Researcher: The target is shikimate kinase from Bacteroidota, with this sequence: MSKPVFLIGYMGSGKSTAGRKLARMLGYAFEDTDELIASMTGKTIEEIFDSEGEDAFRILEHSVIRSLAGRVNTVIATGGGAPCYFDNLSLMQRSGITVYIKLNPVSIVKRLSQSKTNRPLIKKIGHDQLLPWVTRHLEQRALFYEKAHIIFKGENPDLNELAGQIKSFRP

The starting design is a minibinder of 85 residues: QERREARREAFRELIRAIRRMLRGDFGDFRAALKRIRQLLEELDDEESRKFNPLFEFILAFLEEQFREFQRRRRRRRRGRHDHHH

This is the structural model for those sequences.
């Protein structure tokens, strides 16, 4: 039995899509922390932030990560902020393998601009300011992401290579 | 459908408890957590079994916060009576 694989990375990095494919390649189950929270609450993450506040969401997120830390043979996609709060990063690294799906800011902006989910953020910031804003925000969060056990390039990913790295990983 | 609504009611009560805790309002907190646990015990379908461990981890977190609140309150009361700090 293998320890869980936690995927971390910025919004727009495709953690859930890559995670589902990776899970299939490994013969693992797949979970997404944001999907679990949304399913449990009956609300989108944005609705939870708006109605209950970010602090409440971070408590939910922390609790979900704790509940998943005991899983085996599972790929777990986490929200973009998950490693940055409580002891979540440390918990994920003690209980499993952390994988940073890394994109450069230009690639992130391109993916965010193509997503309907991120339209309110893009309209609030403005098209011309999105890249500077993402670059600064990512720099702050990268302090957490870059601590992952495996840093994996998200642009045109070779998931067979990633599966190999996971199978050969020794903490 | 009734079980889906019952699970969402349990979750709404849990969120209310989280928000009260964040405001520092622990009045009737133990009773609130007990009520949430009772609601969850009535759910025994496959979907509920998926979420019960998550609820239990959240409840454990809230219980620890309540115990910490009680310890702080007892220290303040004891210090007030003994005039030691």
């Amino acid at each position: 039995m293998s320890k869980p694989v936690f995927l971390i990375g910025y919004m727009g990095s495709g953690k859930s899509t890559a995670g589902r494919k990776l899970a299939r390649m490994l013969g693992y189950a797949f979970e997404d922390t944001d999907e679990l929270i949304a399913s449990m609450t009956g609300k989108t993450i944005e609705e939870i932030f708006d109605s209950e506040g970010e602090d409440a969401f971070r408590i939910l997120e922390h609790s979900v990560i704790r509940s998943l830390a005991g899983r085996v043979n599972t790929v777990i996609a986490t929200g973009g902020g998950a490693p940055c709060y409580f002891d979540n990063l440390s918990l994920m690294q003690r209980s499993g393998i952390t994988v940073y799906i890394k994109l450069n800011p230009v690639s992130i902006v391109k993916r965010l601009s193509q997503s309907k989910t991120n339209r309110p953020l893009i309209k609030k910031i403005g098209h011309d300011q999105l890249l500077p804003w993402v670059t600064r925000h990512l720099e702050q969060r990268a302090l957490f992401y870059e601590k992952a056990h495996i840093i994996f390039k998200g642009e045109n990913p070779d998931l067979n290579e990633l599966a190999g790295q996971i199978k050969s990983f020794r903490p | 459908q009734e079980r889906r609504e019952a699970r969402r009611e349990a979750f709404r009560e849990l969120i209310r408890a989280i928000r009260r805790m964040l405001r520092g309002d622990f009045g009737d907190f133990r009773a609130a957590l007990k009520r949430i646990r009772q609601l969850l015990e009535e759910l025994d379908d496959e979907e509920s079994r998926k979420f019960n461990p998550l609820f239990e981890f959240i409840l454990a977190f809230l219980e620890e916060q309540f115990r910490e609140f009680q310890r702080r309150r007892r220290r303040r009361r004891r210090g007030r009576h003994d005039h030691h700090h």

How does it sit on the target?

Modeller: It has no reliable placement, so no interface can be described for it. All structures and binding changes discussed here come from computational prediction, and none from laboratory measurement.

Researcher: Each step changes the parent sequence, meaning the best binder so far. What does L22→Y do?

Modeller: It is predicted to diminish binding. Position 22 lies in the binder's first helix, but the pose is uncertain with either leucine or the larger, aromatic tyrosine, so no contact explains the loss. Leucine stays.

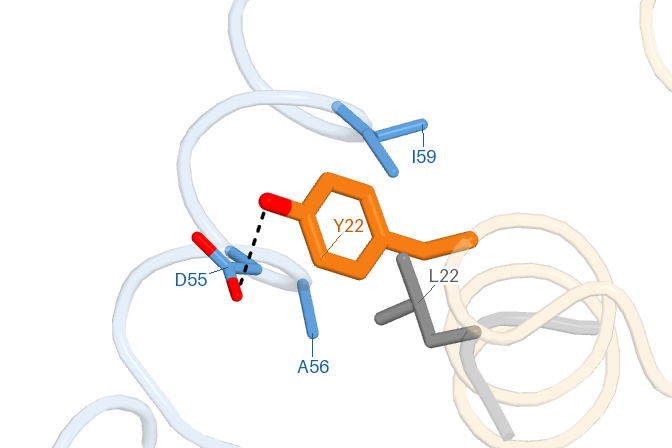
L22→Y is shown near target D55, A56 and I59, with the old side chain gray, the new one orange and target residues blue. The close-ups each come from a single predicted structure, whose polar contacts are dashed; the text counts only contacts that most of the models share.

Researcher: What about H85→R, at the binder's C-terminus?

Modeller: Predicted binding is essentially unchanged. Arginine puts a positive charge on this loop residue, but neither version settles into a defined position on the target. The parent sequence keeps histidine.

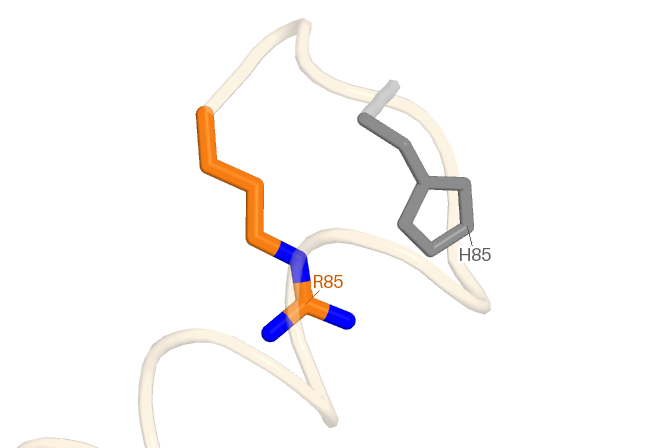
H85→R is shown with the old binder laid onto the new pose and no target residue close enough to draw.

Researcher: And back in the first helix, L22→R?

Modeller: This substitution is predicted to diminish binding and is dropped. There is still no dependable pose. Since tyrosine and arginine both do worse than leucine, the position may prefer a purely aliphatic side chain.

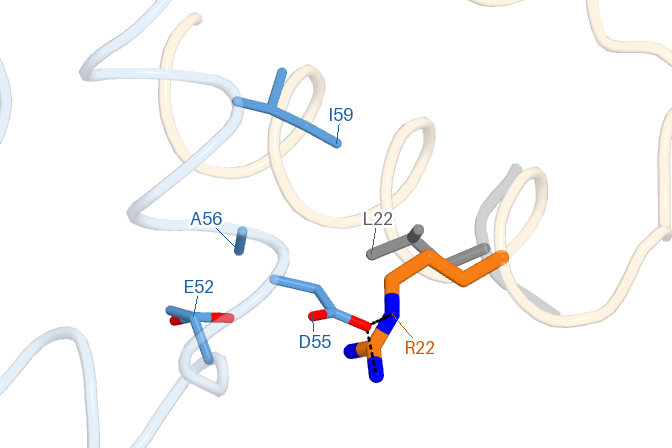
L22→R is shown with target E52, D55, A56 and I59.

Researcher: How does K50→Q fare, in the third helix?

Modeller: The prediction is diminished binding, so lysine remains. Glutamine removes a positive charge while staying polar, but with neither binder reliably placed, the loss cannot be traced to a target residue.

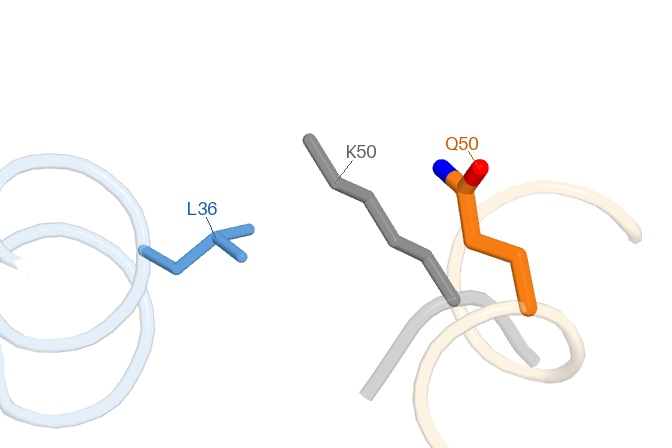
K50→Q is shown near target L36.

Researcher: What happens with I58→V, further along that helix?

Modeller: It is predicted to boost binding greatly. With isoleucine the placement is uncertain, whereas with valine the binder takes up a defined pose in which V58 rests against target S63. Valine is also branched and hydrophobic but has one carbon fewer, which may let the helix sit closer to the target. V58 enters the parent sequence.

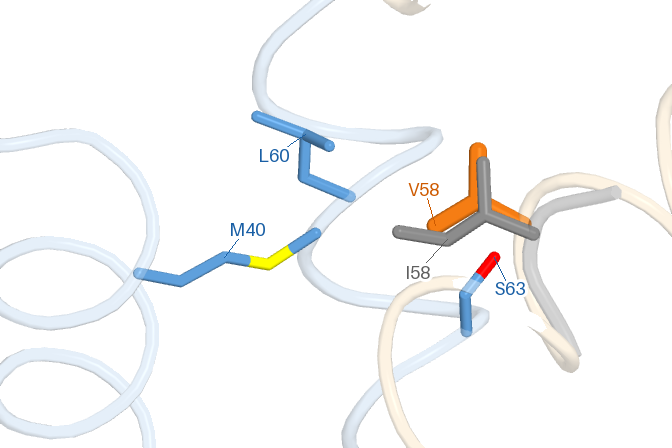
I58→V is shown with target M40, L60 and S63.

Researcher: What does the charge reversal E63→K do on that background?

Modeller: Binding is predicted to diminish sharply. The binder's E63, in the third helix, has no consistent partner on the target, yet with lysine the defined pose disappears. Direct contacts do not explain this, though a shift in charge balance within an arginine-rich binder could contribute. Glutamate is retained.

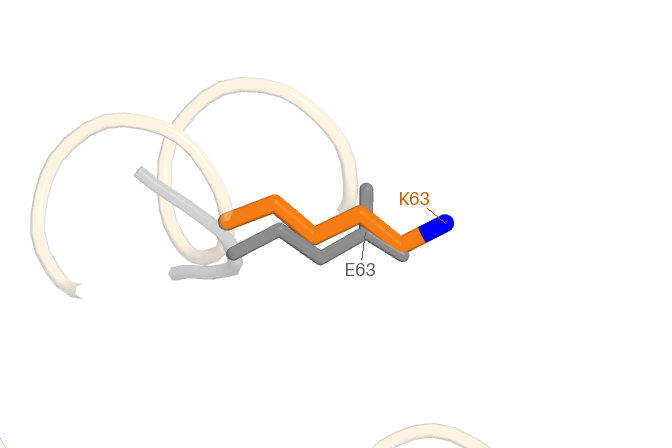
E63→K is shown with no target residue near enough to draw.

Researcher: And V58→Q?

Modeller: That is predicted to diminish binding greatly. Valine's contact with target S63 gives way to a binder with no clear placement. Glutamine is longer and polar, and since isoleucine also does much worse than valine, the likely lesson is that this position needs a compact side chain. V58 stays.

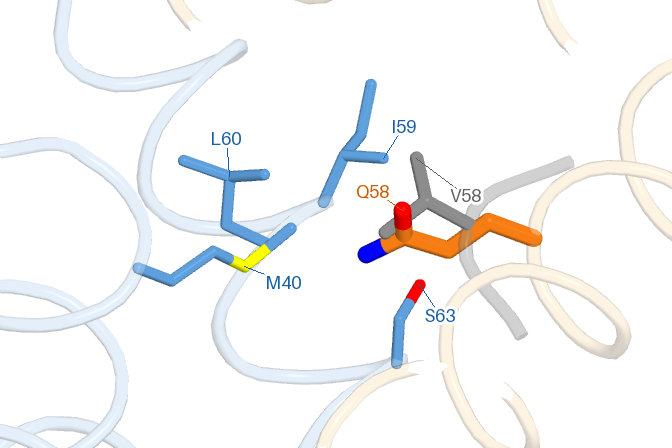
V58→Q is shown with the variant laid onto the earlier design's pose, near target M40, I59, L60 and S63.

Researcher: What comes of F51→Y, also in the third helix?

Modeller: A boost in binding is predicted, and Y51 is carried forward. Both rings lie against target S39 and M40, so the gain involves no new partner. Tyrosine's hydroxyl may suit the partly polar surface around the serine, although no hydrogen bond appears.

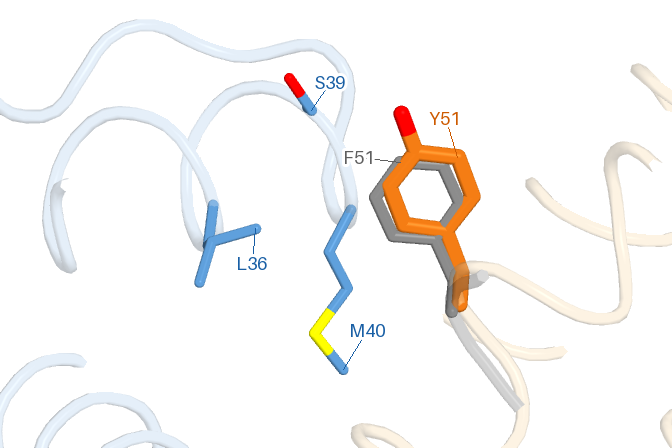
F51→Y is shown with target L36, S39 and M40.

Researcher: How about A60→E in the same helix?

Modeller: It is predicted to boost binding. Alanine makes no lasting contact with the target, while the longer, negatively charged glutamate forms a salt bridge with target R66. That charge pairing is the probable source of the gain, and E60 joins the parent sequence.

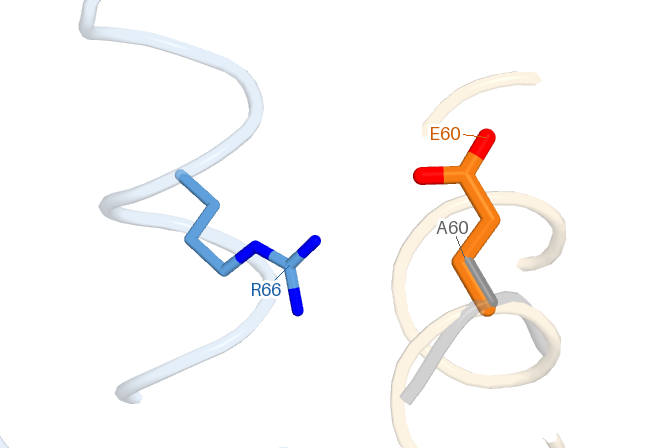
A60→E is shown with target R66.

Researcher: What is the effect of Y51→N + F57→A?

Modeller: Together they are predicted to boost binding, and both are kept. Each removes an aromatic ring from the third helix. Where tyrosine leans on target S39 and M40, N51 hydrogen bonds to S39 and still touches M40. F57 spans target S63, R66 and S67, while A57 meets only S63.

Elsewhere, binder R19 gains a hydrogen bond to the backbone of target S51, and binder L54 reaches target V64, but the salt bridge from E60 to target R66 is lost. The smaller side chains may allow the binder to reseat itself. Because they arrive together, neither substitution can take the credit alone.

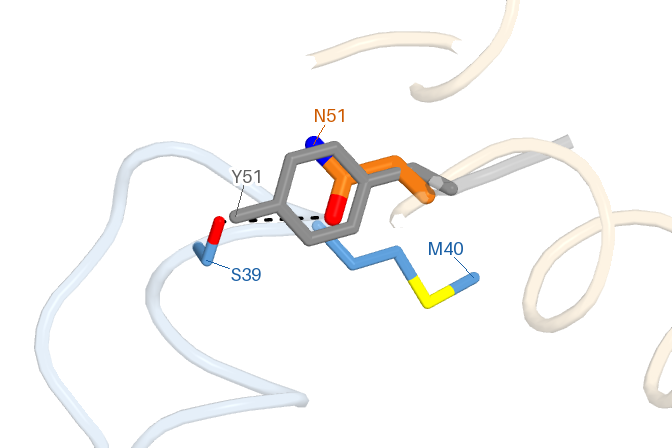
Y51→N is shown with target S39 and M40.

Researcher: In the first helix, what does M21→W do?

Modeller: It is predicted to diminish binding severely. Methionine only grazes target I59, and tryptophan makes fuller contact with it. However, binder L54 loses target V64 and binder F61 loses target F86. The bulky ring seems to gain local contact at the expense of the third helix's fit. Methionine stays.

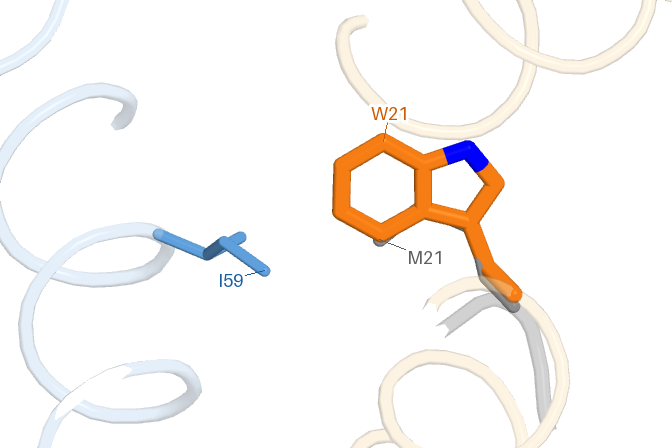
M21→W is shown with target I59.

Researcher: And its neighbour, R20→A?

Modeller: Greatly diminished binding is predicted here too. Neither arginine nor alanine holds a contact with the target, but the interface around them shifts. Binder F11 picks up target E52, while R19 loses its hydrogen bond to the backbone of target S51, and L22 comes away from target D55 and I59. R20 may therefore help position the first helix indirectly, and it is retained.

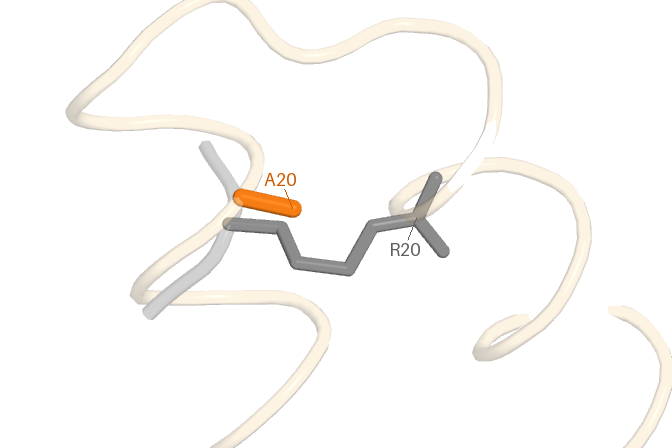
R20→A is shown with no target residue within drawing range.

Researcher: What about L40→A, in the binder's second helix?

Modeller: Binding is predicted to diminish, so leucine remains. Neither residue engages the target consistently, and the one gain, binder I18 against target L60, does not explain a loss. Leucine may support the packing between the binder's own helices in a way that the small alanine cannot.

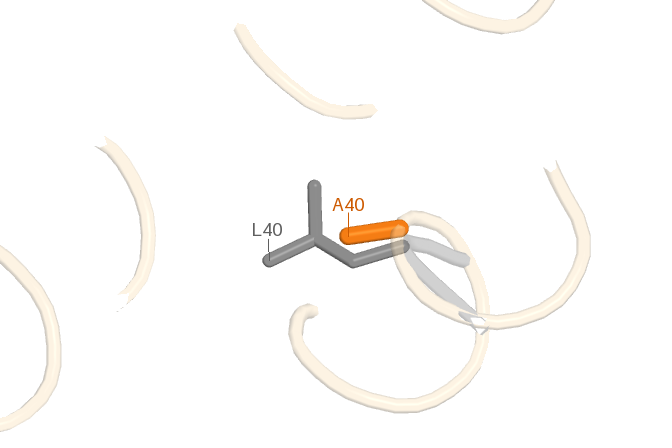
L40→A is shown with no target residue close enough to include.

Researcher: How does N51→W + L54→W turn out?

Modeller: The pair is predicted to diminish binding and is discarded. W51 lies against target S39 and M40 but lacks asparagine's hydrogen bond to S39. W54, a turn along the third helix, keeps leucine's contacts with target L36 and M40 but loses V64. The hydrogen bond from binder R19 to the backbone of target S51 also goes. Two large rings may be too much for this patch, though their separate effects are unknown.

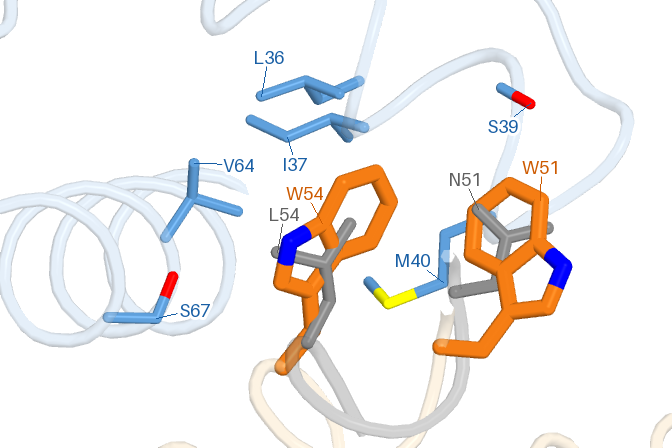
N51→W + L54→W is shown with target L36, I37, S39, M40, V64 and S67.

Researcher: What does R67→E do?

Modeller: It leaves predicted binding about level. This third-helix position has no regular target partner with either charge, which is consistent with the lack of effect. The parent sequence keeps arginine.

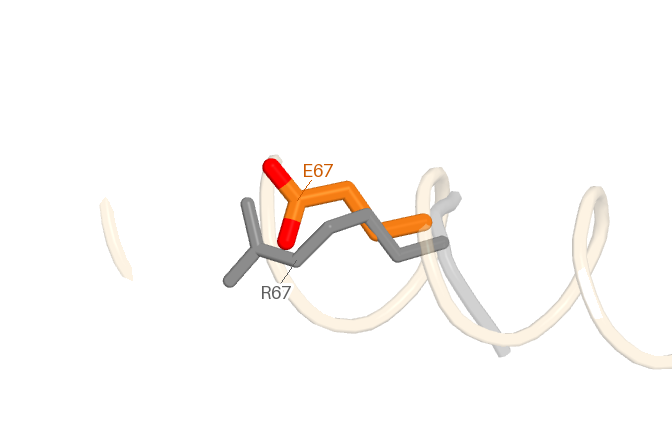
R67→E is shown with no target residue near enough to appear.

Researcher: And R19→K + N51→T?

Modeller: This step is predicted to boost binding, and both substitutions are adopted. In the first helix, K19 preserves arginine's packing and salt bridge with target E52 but gives up the hydrogen bond to the backbone of target S51. In the third, T51 sits against target S39 and M40 without asparagine's hydrogen bond. Binder L54 also loses target V64. These losses do not account for an improvement, and the contributions of the two substitutions cannot be separated.

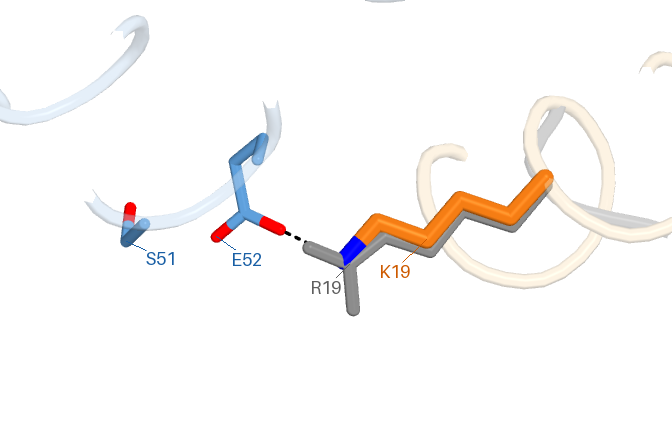
R19→K is shown with target S51 and E52.

Researcher: Which design is best overall?

Modeller: The one from that step, which differs from the start by R19→K + F51→T + F57→A + I58→V + A60→E. It is predicted to bind far better than the starting design, with a confidently modelled interface. Its sequence is: QERREARREAFRELIRAIKRMLRGDFGDFRAALKRIRQLLEELDDEESRKTNPLFEAVLEFLEEQFREFQRRRRRRRRGRHDHHH

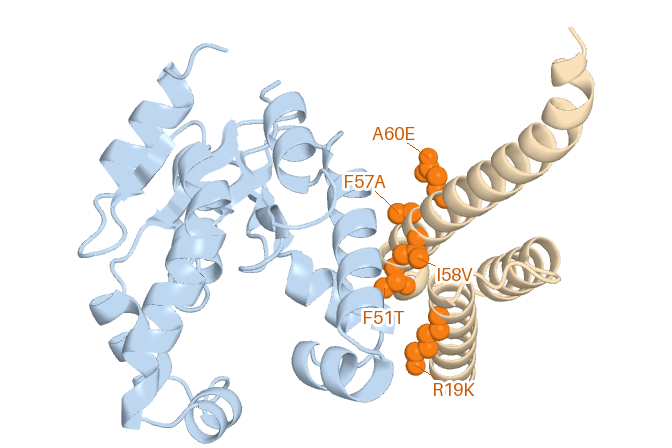
The final complex is shown with the target pale blue, the binder pale orange and the side chains that differ from the start as orange spheres.

Researcher: So what does this target want from a binder?

Modeller: The predictions favor two helices presenting a largely hydrophobic face, supported by complementary charges. On the binder's first helix, aromatic F11 meets target T41 and K43. Aliphatic side chains follow, with I15 against target E52, I18 against target A56 and I59, and L22 against target D55 and I59. Positively charged K19 pairs with target E52.

On the third helix, small, polar T51 lies against target S39 and M40. Hydrophobic L54 and F55 also meet target M40, with L54 reaching target L36. Compact A57 and V58 face target S63, and V58 touches target L60 as well. Valine at 58 is the clearest individual preference, whereas the evidence for K19, T51 and A57 comes only from paired changes. Aromatic F61 covers target I59, H62 and F86. Target R66 takes an acidic partner, which in the final design is binder E64 rather than E60.

The predictions argue against longer side chains at binder position 58, tyrosine or arginine at 22, tryptophan at 21, and tryptophans at 51 and 54 together. They also favor keeping the binder's R20, L40, K50 and E63, since replacing them diminishes predicted binding even though none is part of the final interface.